A nanobody against a Rieske domain-containing protein, one substitution at a time

How does a small antibody domain hold a surface that is acidic in one place, oily in another and polar in a third? That is the problem posed by our target, a Rieske domain-containing protein from an Acidiferrobacteraceae bacterium. Rieske domains are best known for holding an iron-sulfur cluster. The binder is a nanobody, which meets its target mainly through three variable loops, CDR1, CDR2 and CDR3. Everything here is computed, not measured: the structures are models, and each verdict on binding reflects how a structure predictor rates that mutant's interface.

Target: MTTELIHIANTTDIEPSGMFRAIINGHAYLVAHIDNEYYCTDDLCTHEDSSLYLGSLHGDCVSCTLHGSRFNLKTGEPLDEPAIEALKTYQVTQDGDKLLINPKPT
Starting nanobody: QVQLQESGGGLVQPGGSLRLSCAASGSVSSIVEMGWYRQAPGKQRELVAAIGYNGNAAYADSVKGRFTISRDNAKNTVYLQMNSLKPEDTAVYYCTAFIRGENRIYWGQGTQVTVSS

Here is the predicted structure of the unmutated complex.
């Protein structure tokens, strides 16, 4: 039996308070470096279907480019009314300089 | 599904210019972003530029000020104007598209750009 962890990024790919878009097997992931920890979500905004990587990160939250739909990247939860579908999130494990994810959403 | 057709690659001298084009067909109304990645021999694919359907664009630091991405929404076509080309820009350039609701990237076949004297 094998664990299905995926090498998504290296720690050097992502500056503190920065974001990195990784493309693995055609799937787009957003990795963020927040408060000395790494978080991973899907890259497409569930509200506008635009890339969150093209948006702006402020603290824990990313804004999409069109109407400012916001998501908390630690939890995937949308911040705006009415209720919007949450982003899928993925557990990140750091192994030295490597960042790995479980591709099964949390 | 979406199909992507690139054109415009070739051989150019340092300091020269090329313009890449990529036309999308198929389920084009679902496209929310188009862009370009490149891959040099022995390197990972890297983002060059991306543009959302509203015209917002992002560029890799290495190409800012030299490359310009644009799109023609009526033709579902994205363009990459590459000016002041350098030998380090030599790579296969891939057109990309993101599709609404799929969180999936589609790739073109790639076009070779070679910058050499």
């Amino acid at each position: 039996m094998t664990t299905e962890l995926i090498h998504i990024a290296n720690t050097t790919d992502i500056e503190p308070s920065g974001m990195f878009r990784a493309i693995i097997n055609g799937h787009a992931y957003l990795v963020a470096h927040i408060d000395n920890e790494y978080y991973c979500t899907d890259d497409l905004c569930t509200h506008e279907d635009s890339s969150l990587y093209l948006g702006s990160l402020h603290g824990d939250c990313v804004s999409c480019t069109l109407h400012g739909s916001r998501f908390n990247l630690k939890t995937g939860e949308p911040l705006d009314e009415p209720a919007i579908e949450a982003l899928k999130t993925y557990q990140v494990t750091q192994d030295g300089d490597k960042l790995l994810i479980n591709p099964k959403p949390t | 599904q979406v199909q992507l057709q690139e054109s415009g690659g070739g051989l150019v001298q340092p300091g020269g210019s090329l313009r890449l084009s990529c036309a999308a067909s198929g389920s084009v109304s679902s496209i929310v972003e188009m862009g370009w990645y490149r891959q040099a021999p022995g390197k990972q694919r890297e983002l060059v530029a991306a543009i959302g359907y509203n015209g917002n664009a992002a560029y890799a630091d290495s190409v800012k000020g030299r490359f310009t991405i644009s799109r023609d929404n009526a033709k579902n076509t994205v363009y990459l104007q590459m000016n002041s080309l350098k030998p380090e820009d030599t790579a296969v350039y891939y057109c990309t598209a993101f599709i609404r609701g799929e969180n999936r990237i589609y790739w073109g076949q790639g076009t070779q750009v070679t910058v050499s004297s």

Residues are numbered sequentially along each chain. On the target, D42, E48 and D49 carry negative charge, R21 carries positive charge, I23, L44 and L54 are oily, and S50 and T65 are polar. Any side chain we place must suit its own patch. The starting nanobody, our first parent, has no reliably modelled placement on this surface, so at first we can discuss its residues' chemistry but not their contacts.

1. Take G52, in the binder's CDR2. Glycine has no side chain, and we cannot say what it sits near. Now put a large aromatic ring there. Which direction does the predicted affinity for the target move with G52Y? Downward, by a plain margin, so the parent keeps its glycine. The mutant has no trustworthy placement either, so no contacts explain the loss. Tyrosine's bulk may be the trouble, but that is only an inference.

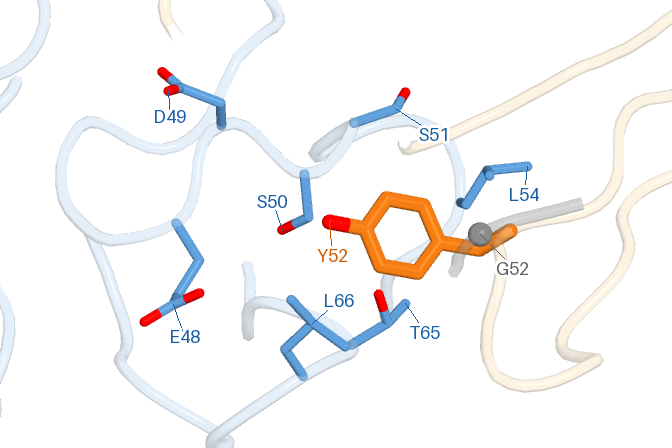
G52Y in close-up, with the old side chain gray, the new one orange, and target residues including D49, S50, L54 and T65 blue. Only one of the repeated predictions is pictured each time, with dashes for its possible hydrogen bonds; the text goes by what most predictions agree on, which may be fewer bonds.

2. Next comes F98, in CDR3, an oily aromatic residue whose partners are still unknown. The substitution swaps it for a small polar amide. Should F98N be considered a gain-of-binding variant? No, it is predicted to lose binding, and the parent stands. Again the model settles on no clear contacts. A plausible reading is that this position prefers an oily side chain to a polar one.

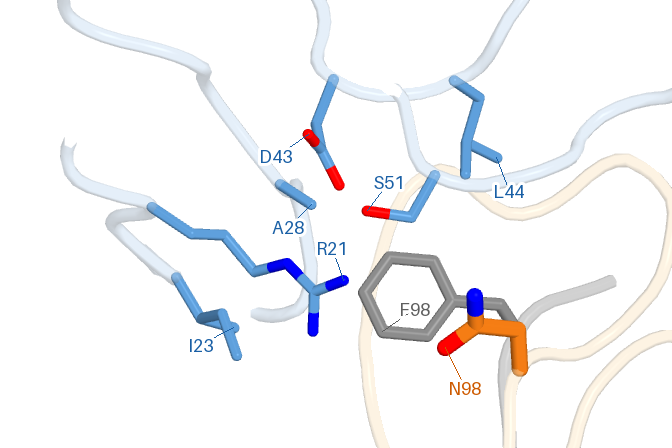
F98N in close-up, with target residues including R21, I23, A28 and L44.

3. In CDR2, N54 is polar, and its surroundings are not resolved. Leucine is similar in size but oily. Is it correct to say that the N54L mutant outperforms the parent in predicted binding? Incorrect; the two are about level, and N54 stays. With neither version confidently placed, the contacts cannot tell us why the exchange makes so little difference.

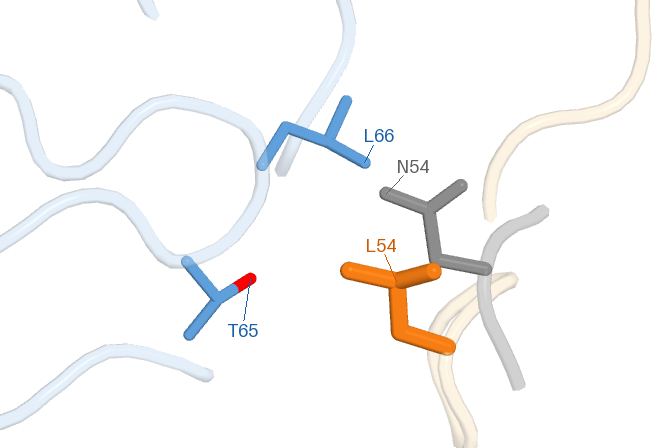
N54L in close-up, with target residues T65 and L66.

4. Beside it is Y53, another CDR2 residue with no dependable contacts so far. Threonine keeps a hydroxyl but gives up the aromatic ring. What is the net effect on predicted binding when the parent is altered to Y53T? Essentially none, and the parent keeps its tyrosine. The mutant's contacts are as uncertain as the parent's. Perhaps the ring contributes little here, though an unplaced model is weak evidence.

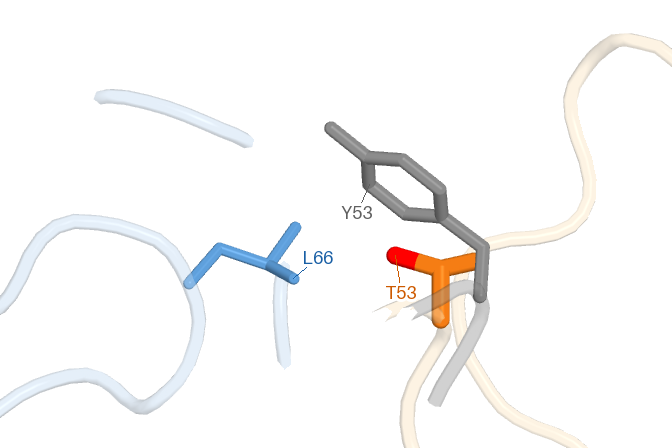
Y53T in close-up, with target residue L66.

5. Move to CDR1, where E33 carries a negative charge. Its partner, if it has one, is not yet visible. Give a verdict on E33Y: tighter, looser or the same predicted binding? Looser, plainly so, and the glutamate remains. No reliable contacts appear in the mutant. The substitution removes a charge, and the target does offer a positive R21, so a lost attraction is possible but not shown.

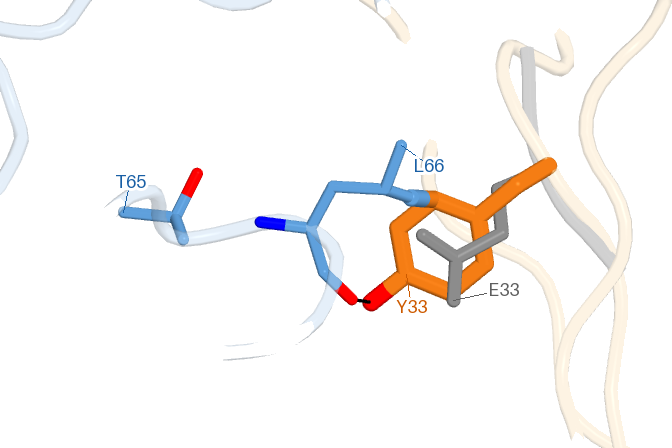
E33Y in close-up, with the old binder laid onto the new pose and target residues T65 and L66 shown.

6. R104, in CDR3, is long and positively charged, and we cannot yet say what it meets. Asparagine is shorter and neutral. Does R104N leave predicted binding unchanged? Yes, more or less, and the parent is kept. No confident contacts emerge, so the reason stays open. The result gives no sign that a positive charge at this exact position matters.

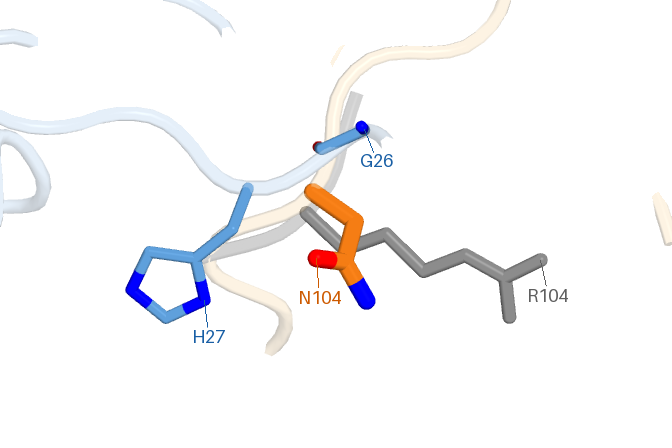
R104N in close-up, with target residues G26 and H27.

7. Return to Y53 in CDR2, still tyrosine in the parent and still without resolved contacts. This time the replacement is asparagine, a polar amide. Which direction does the predicted affinity move with Y53N? Nowhere to speak of; it stays put, and so does the parent. The model offers no contacts to interpret. As with threonine, losing the ring costs little in the prediction.

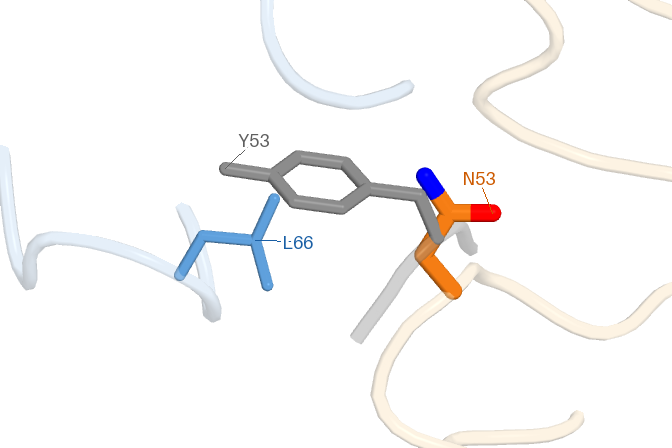
Y53N in close-up, with target residue L66.

8. N103 sits in CDR3, neutral and polar, with no contacts we can trust. Arginine is longer and positively charged. Should N103R be considered a gain-of-binding variant? Yes, and by a large predicted margin, so R103 is carried forward in a new parent. The interface now resolves: R103 forms salt bridges with the target's D42 and D49 and lies against L44. Opposite charges attract, which probably accounts for much of the gain.

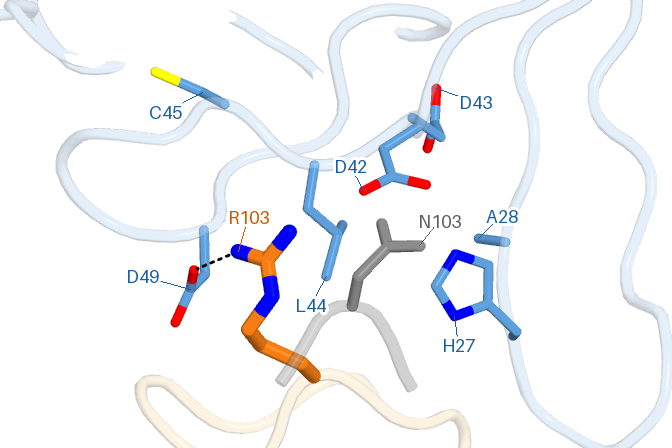
N103R in close-up, with target residues including D42, L44 and D49.

9. With a placed parent, we can ask what I105 in CDR3 does. Its side chain rests against the target's I23 and G26, and its backbone hydrogen-bonds to the backbone of G26. Is it correct to say that I105F outperforms the parent in predicted binding? Incorrect; it underperforms, and isoleucine stays. F105 covers R21 and I23 but gives up G26. Elsewhere F98 loses A28, and R103 loses its salt bridge with D42. The larger ring probably fits this spot poorly.

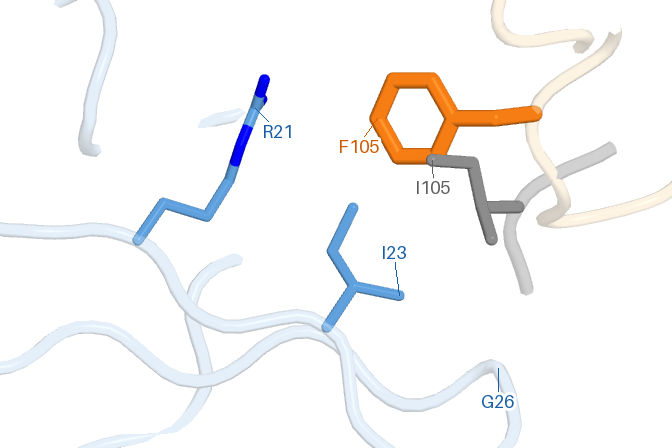
I105F in close-up, with target residues R21, I23 and G26.

10. A50, in CDR2, is small and only grazes the target's R21 and L54. Proline is somewhat larger and more rigid. What is the net effect on predicted binding of changing the parent to A50P? No real effect, so alanine remains. P50 does make fuller contact, now against Y53 and L54. The added oily contact evidently does not translate into a better prediction, and the contacts alone do not say why.

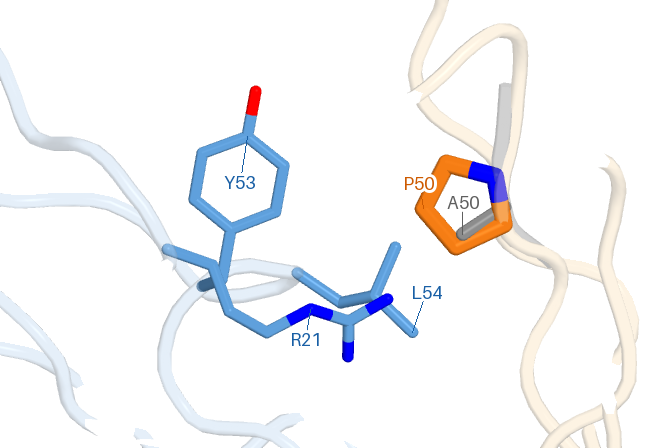
A50P in close-up, with target residues R21, Y53 and L54.

11. F98 can now be seen at work in CDR3, its ring lying against the target's A28 and L44. Tyrosine keeps the ring and adds one hydroxyl. Give a verdict on F98Y: tighter, looser or the same predicted binding? Looser, and by a wide margin; the parent keeps phenylalanine. The mutant no longer has a dependable placement. The likeliest reason is that a polar hydroxyl is unwelcome among these oily neighbours, in keeping with the earlier loss with asparagine.

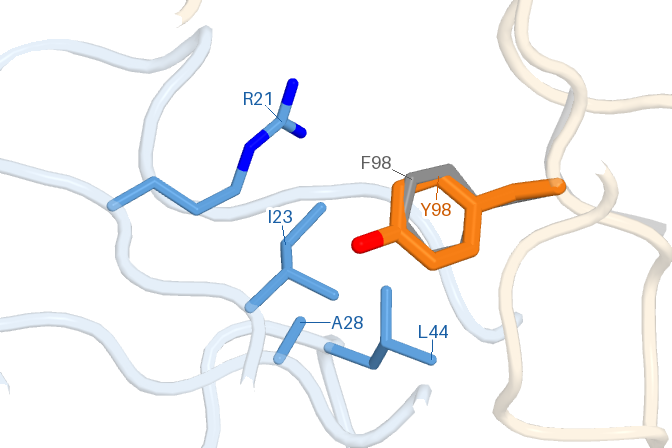
F98Y in close-up, with target residues R21, I23, A28 and L44.

12. At A58, in CDR2, a small methyl group touches the target's Y53. Valine is oily too, but bulkier. Does A58V leave predicted binding unchanged? No, it goes up plainly, and V58 joins R103 in the new parent. Valine reaches both Y53 and L54, while R103 also gains contact with D49. The extra oily surface probably helps, though the shift at R103 may share the credit.

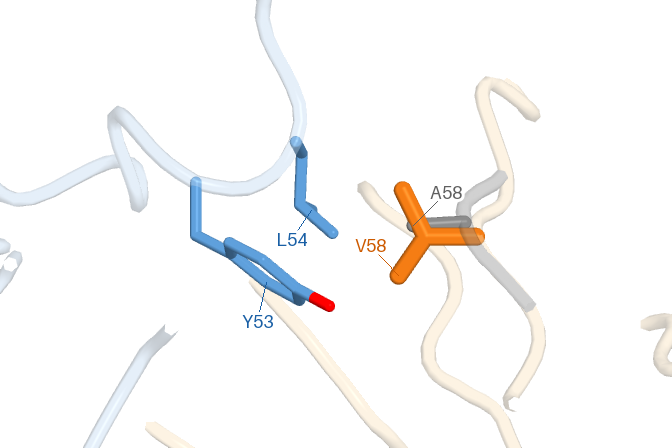
A58V in close-up, with target residues Y53 and L54.

13. Does a changed parent change the answer at position 105? I105 still rests on the target's I23 and G26, with its backbone hydrogen bond to G26 intact. Which direction does the predicted affinity move with I105F this time? Downward, and far. F105 again meets R21 and I23 but not G26. F98 loses A28, R103 loses its salt bridge with D42, and G101 loses a backbone hydrogen bond to D49. Isoleucine stays, and the ring's size is again the likely culprit.

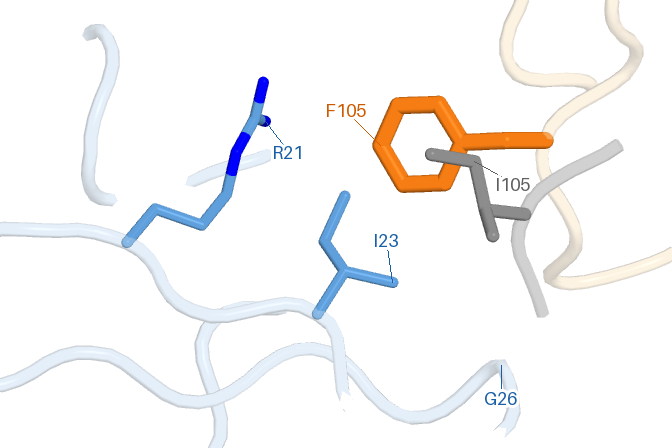
I105F in close-up on the parent carrying R103 and V58, with target residues R21, I23 and G26.

14. R100, in CDR3, forms a salt bridge with the target's E48 and lies against it. Threonine is short and uncharged. Should R100T be considered a gain-of-binding variant? No, it is predicted to lose binding, and the parent keeps its arginine. T100 makes only slight contact with E48 and D49. Losing a positive charge that faces a negative one is the natural explanation.

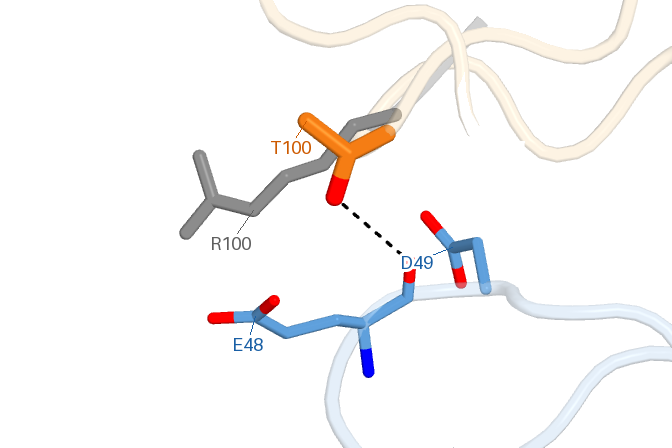
R100T in close-up, with target residues E48 and D49.

15. G52, in CDR2, comes up again, and this time we can see that it only brushes the target's L54. Glutamate brings length and a negative charge. Is it correct to say that G52E outperforms the parent in predicted binding? Correct, by a plain margin, and E52 is carried forward with R103 and V58. It hydrogen-bonds to S50 and T65 and lies along L54 and L66. N54 gains contact with L66, while V58 lets go of Y53. The new polar partners probably outweigh that loss.

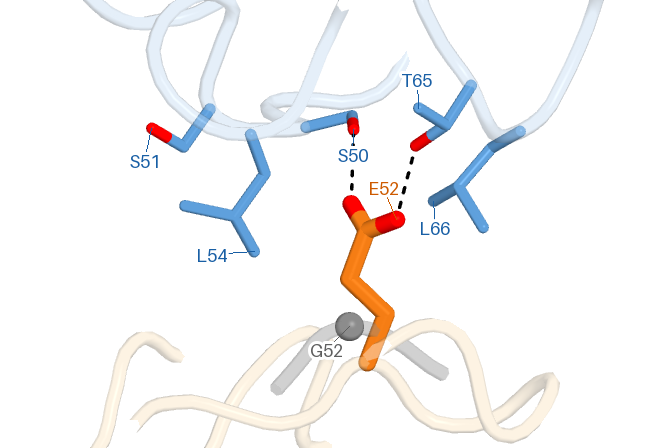
G52E in close-up, with target residues S50, S51, L54, T65 and L66.

16. Position 105 now gets another look in the latest parent, where I105 keeps its contacts with the target's I23 and G26 and its backbone hydrogen bond to G26. What is the net effect on predicted binding when this parent is altered to I105F? A net loss, and a large one, so isoleucine stays. Here the model finds no reliable placement at all. A ring too large for the space remains the simplest inference.

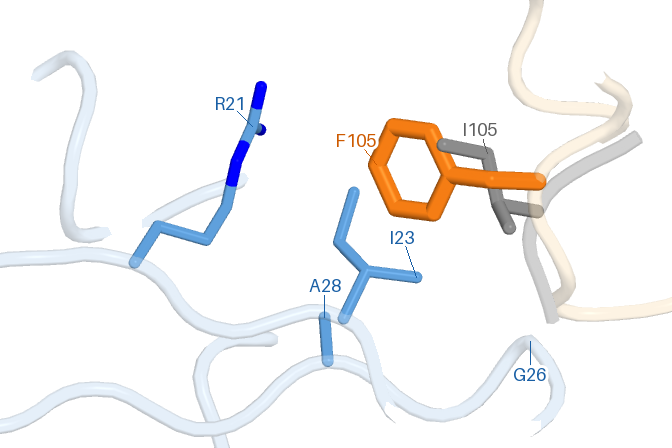
I105F in close-up on the parent carrying R103, V58 and E52, with target residues R21, I23, G26 and A28.

17. Finally, R103 itself, in CDR3, holds salt bridges with the target's D42 and D49 and rests on L44. Alanine removes both the charge and the length. Give a verdict on R103A: tighter, looser or the same predicted binding? Far looser, and the parent keeps its arginine. The mutant loses any confident placement, which suggests that this charge pairing does much to hold the modelled complex together.

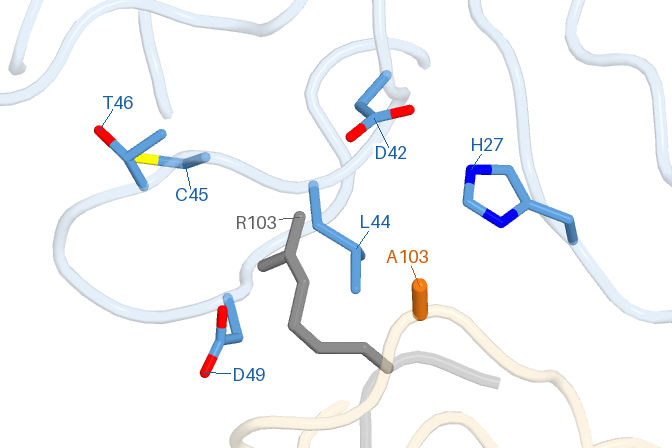
R103A in close-up, with target residues including D42, L44 and D49.

The best design is therefore the starting nanobody with N103R, A58V and G52E. It is predicted to bind far better than the start, in a pose modelled with moderate confidence.

Final nanobody: QVQLQESGGGLVQPGGSLRLSCAASGSVSSIVEMGWYRQAPGKQRELVAAIEYNGNAVYADSVKGRFTISRDNAKNTVYLQMNSLKPEDTAVYYCTAFIRGERRIYWGQGTQVTVSS

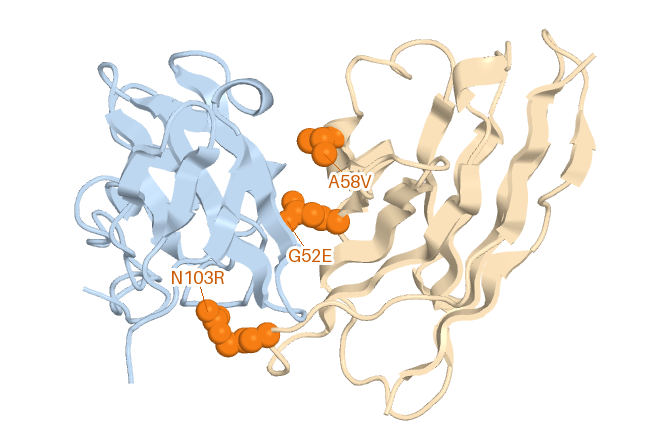
The whole final complex, with the target pale blue, the binder pale orange, and the side chains that differ from the start as orange spheres.

So what does this target want from a binder? The predictions favor positive charge from CDR3 against its acidic patch: arginine at 103 for D42 and D49, and arginine at 100 for E48. Neutral replacements at either position do worse. Between those charges, position 98 favors a purely oily ring against R21, A28 and L44; both asparagine and tyrosine lose. Position 105 favors isoleucine beside I23 and G26, and phenylalanine fails in every parent tried.

CDR2 asks for something different. Position 52 favors glutamate, which can reach S50 and T65, while tyrosine there lost in the unplaced starting model. Position 58 favors valine over alanine, against L54. In CDR1, keeping E33 looks wise: it pairs with R21 in the final model, although its only substitution was tried before any pose was clear. Positions 50, 53, 54 and 104 tolerated the few changes tried, but all except 50 were tested only in that same unplaced model, so their freedom is uncertain.

What to avoid, then, is removing positive charge opposite the acids, adding polarity at 98, or adding bulk at 105. Whether any of these designs truly binds remains a question for the bench.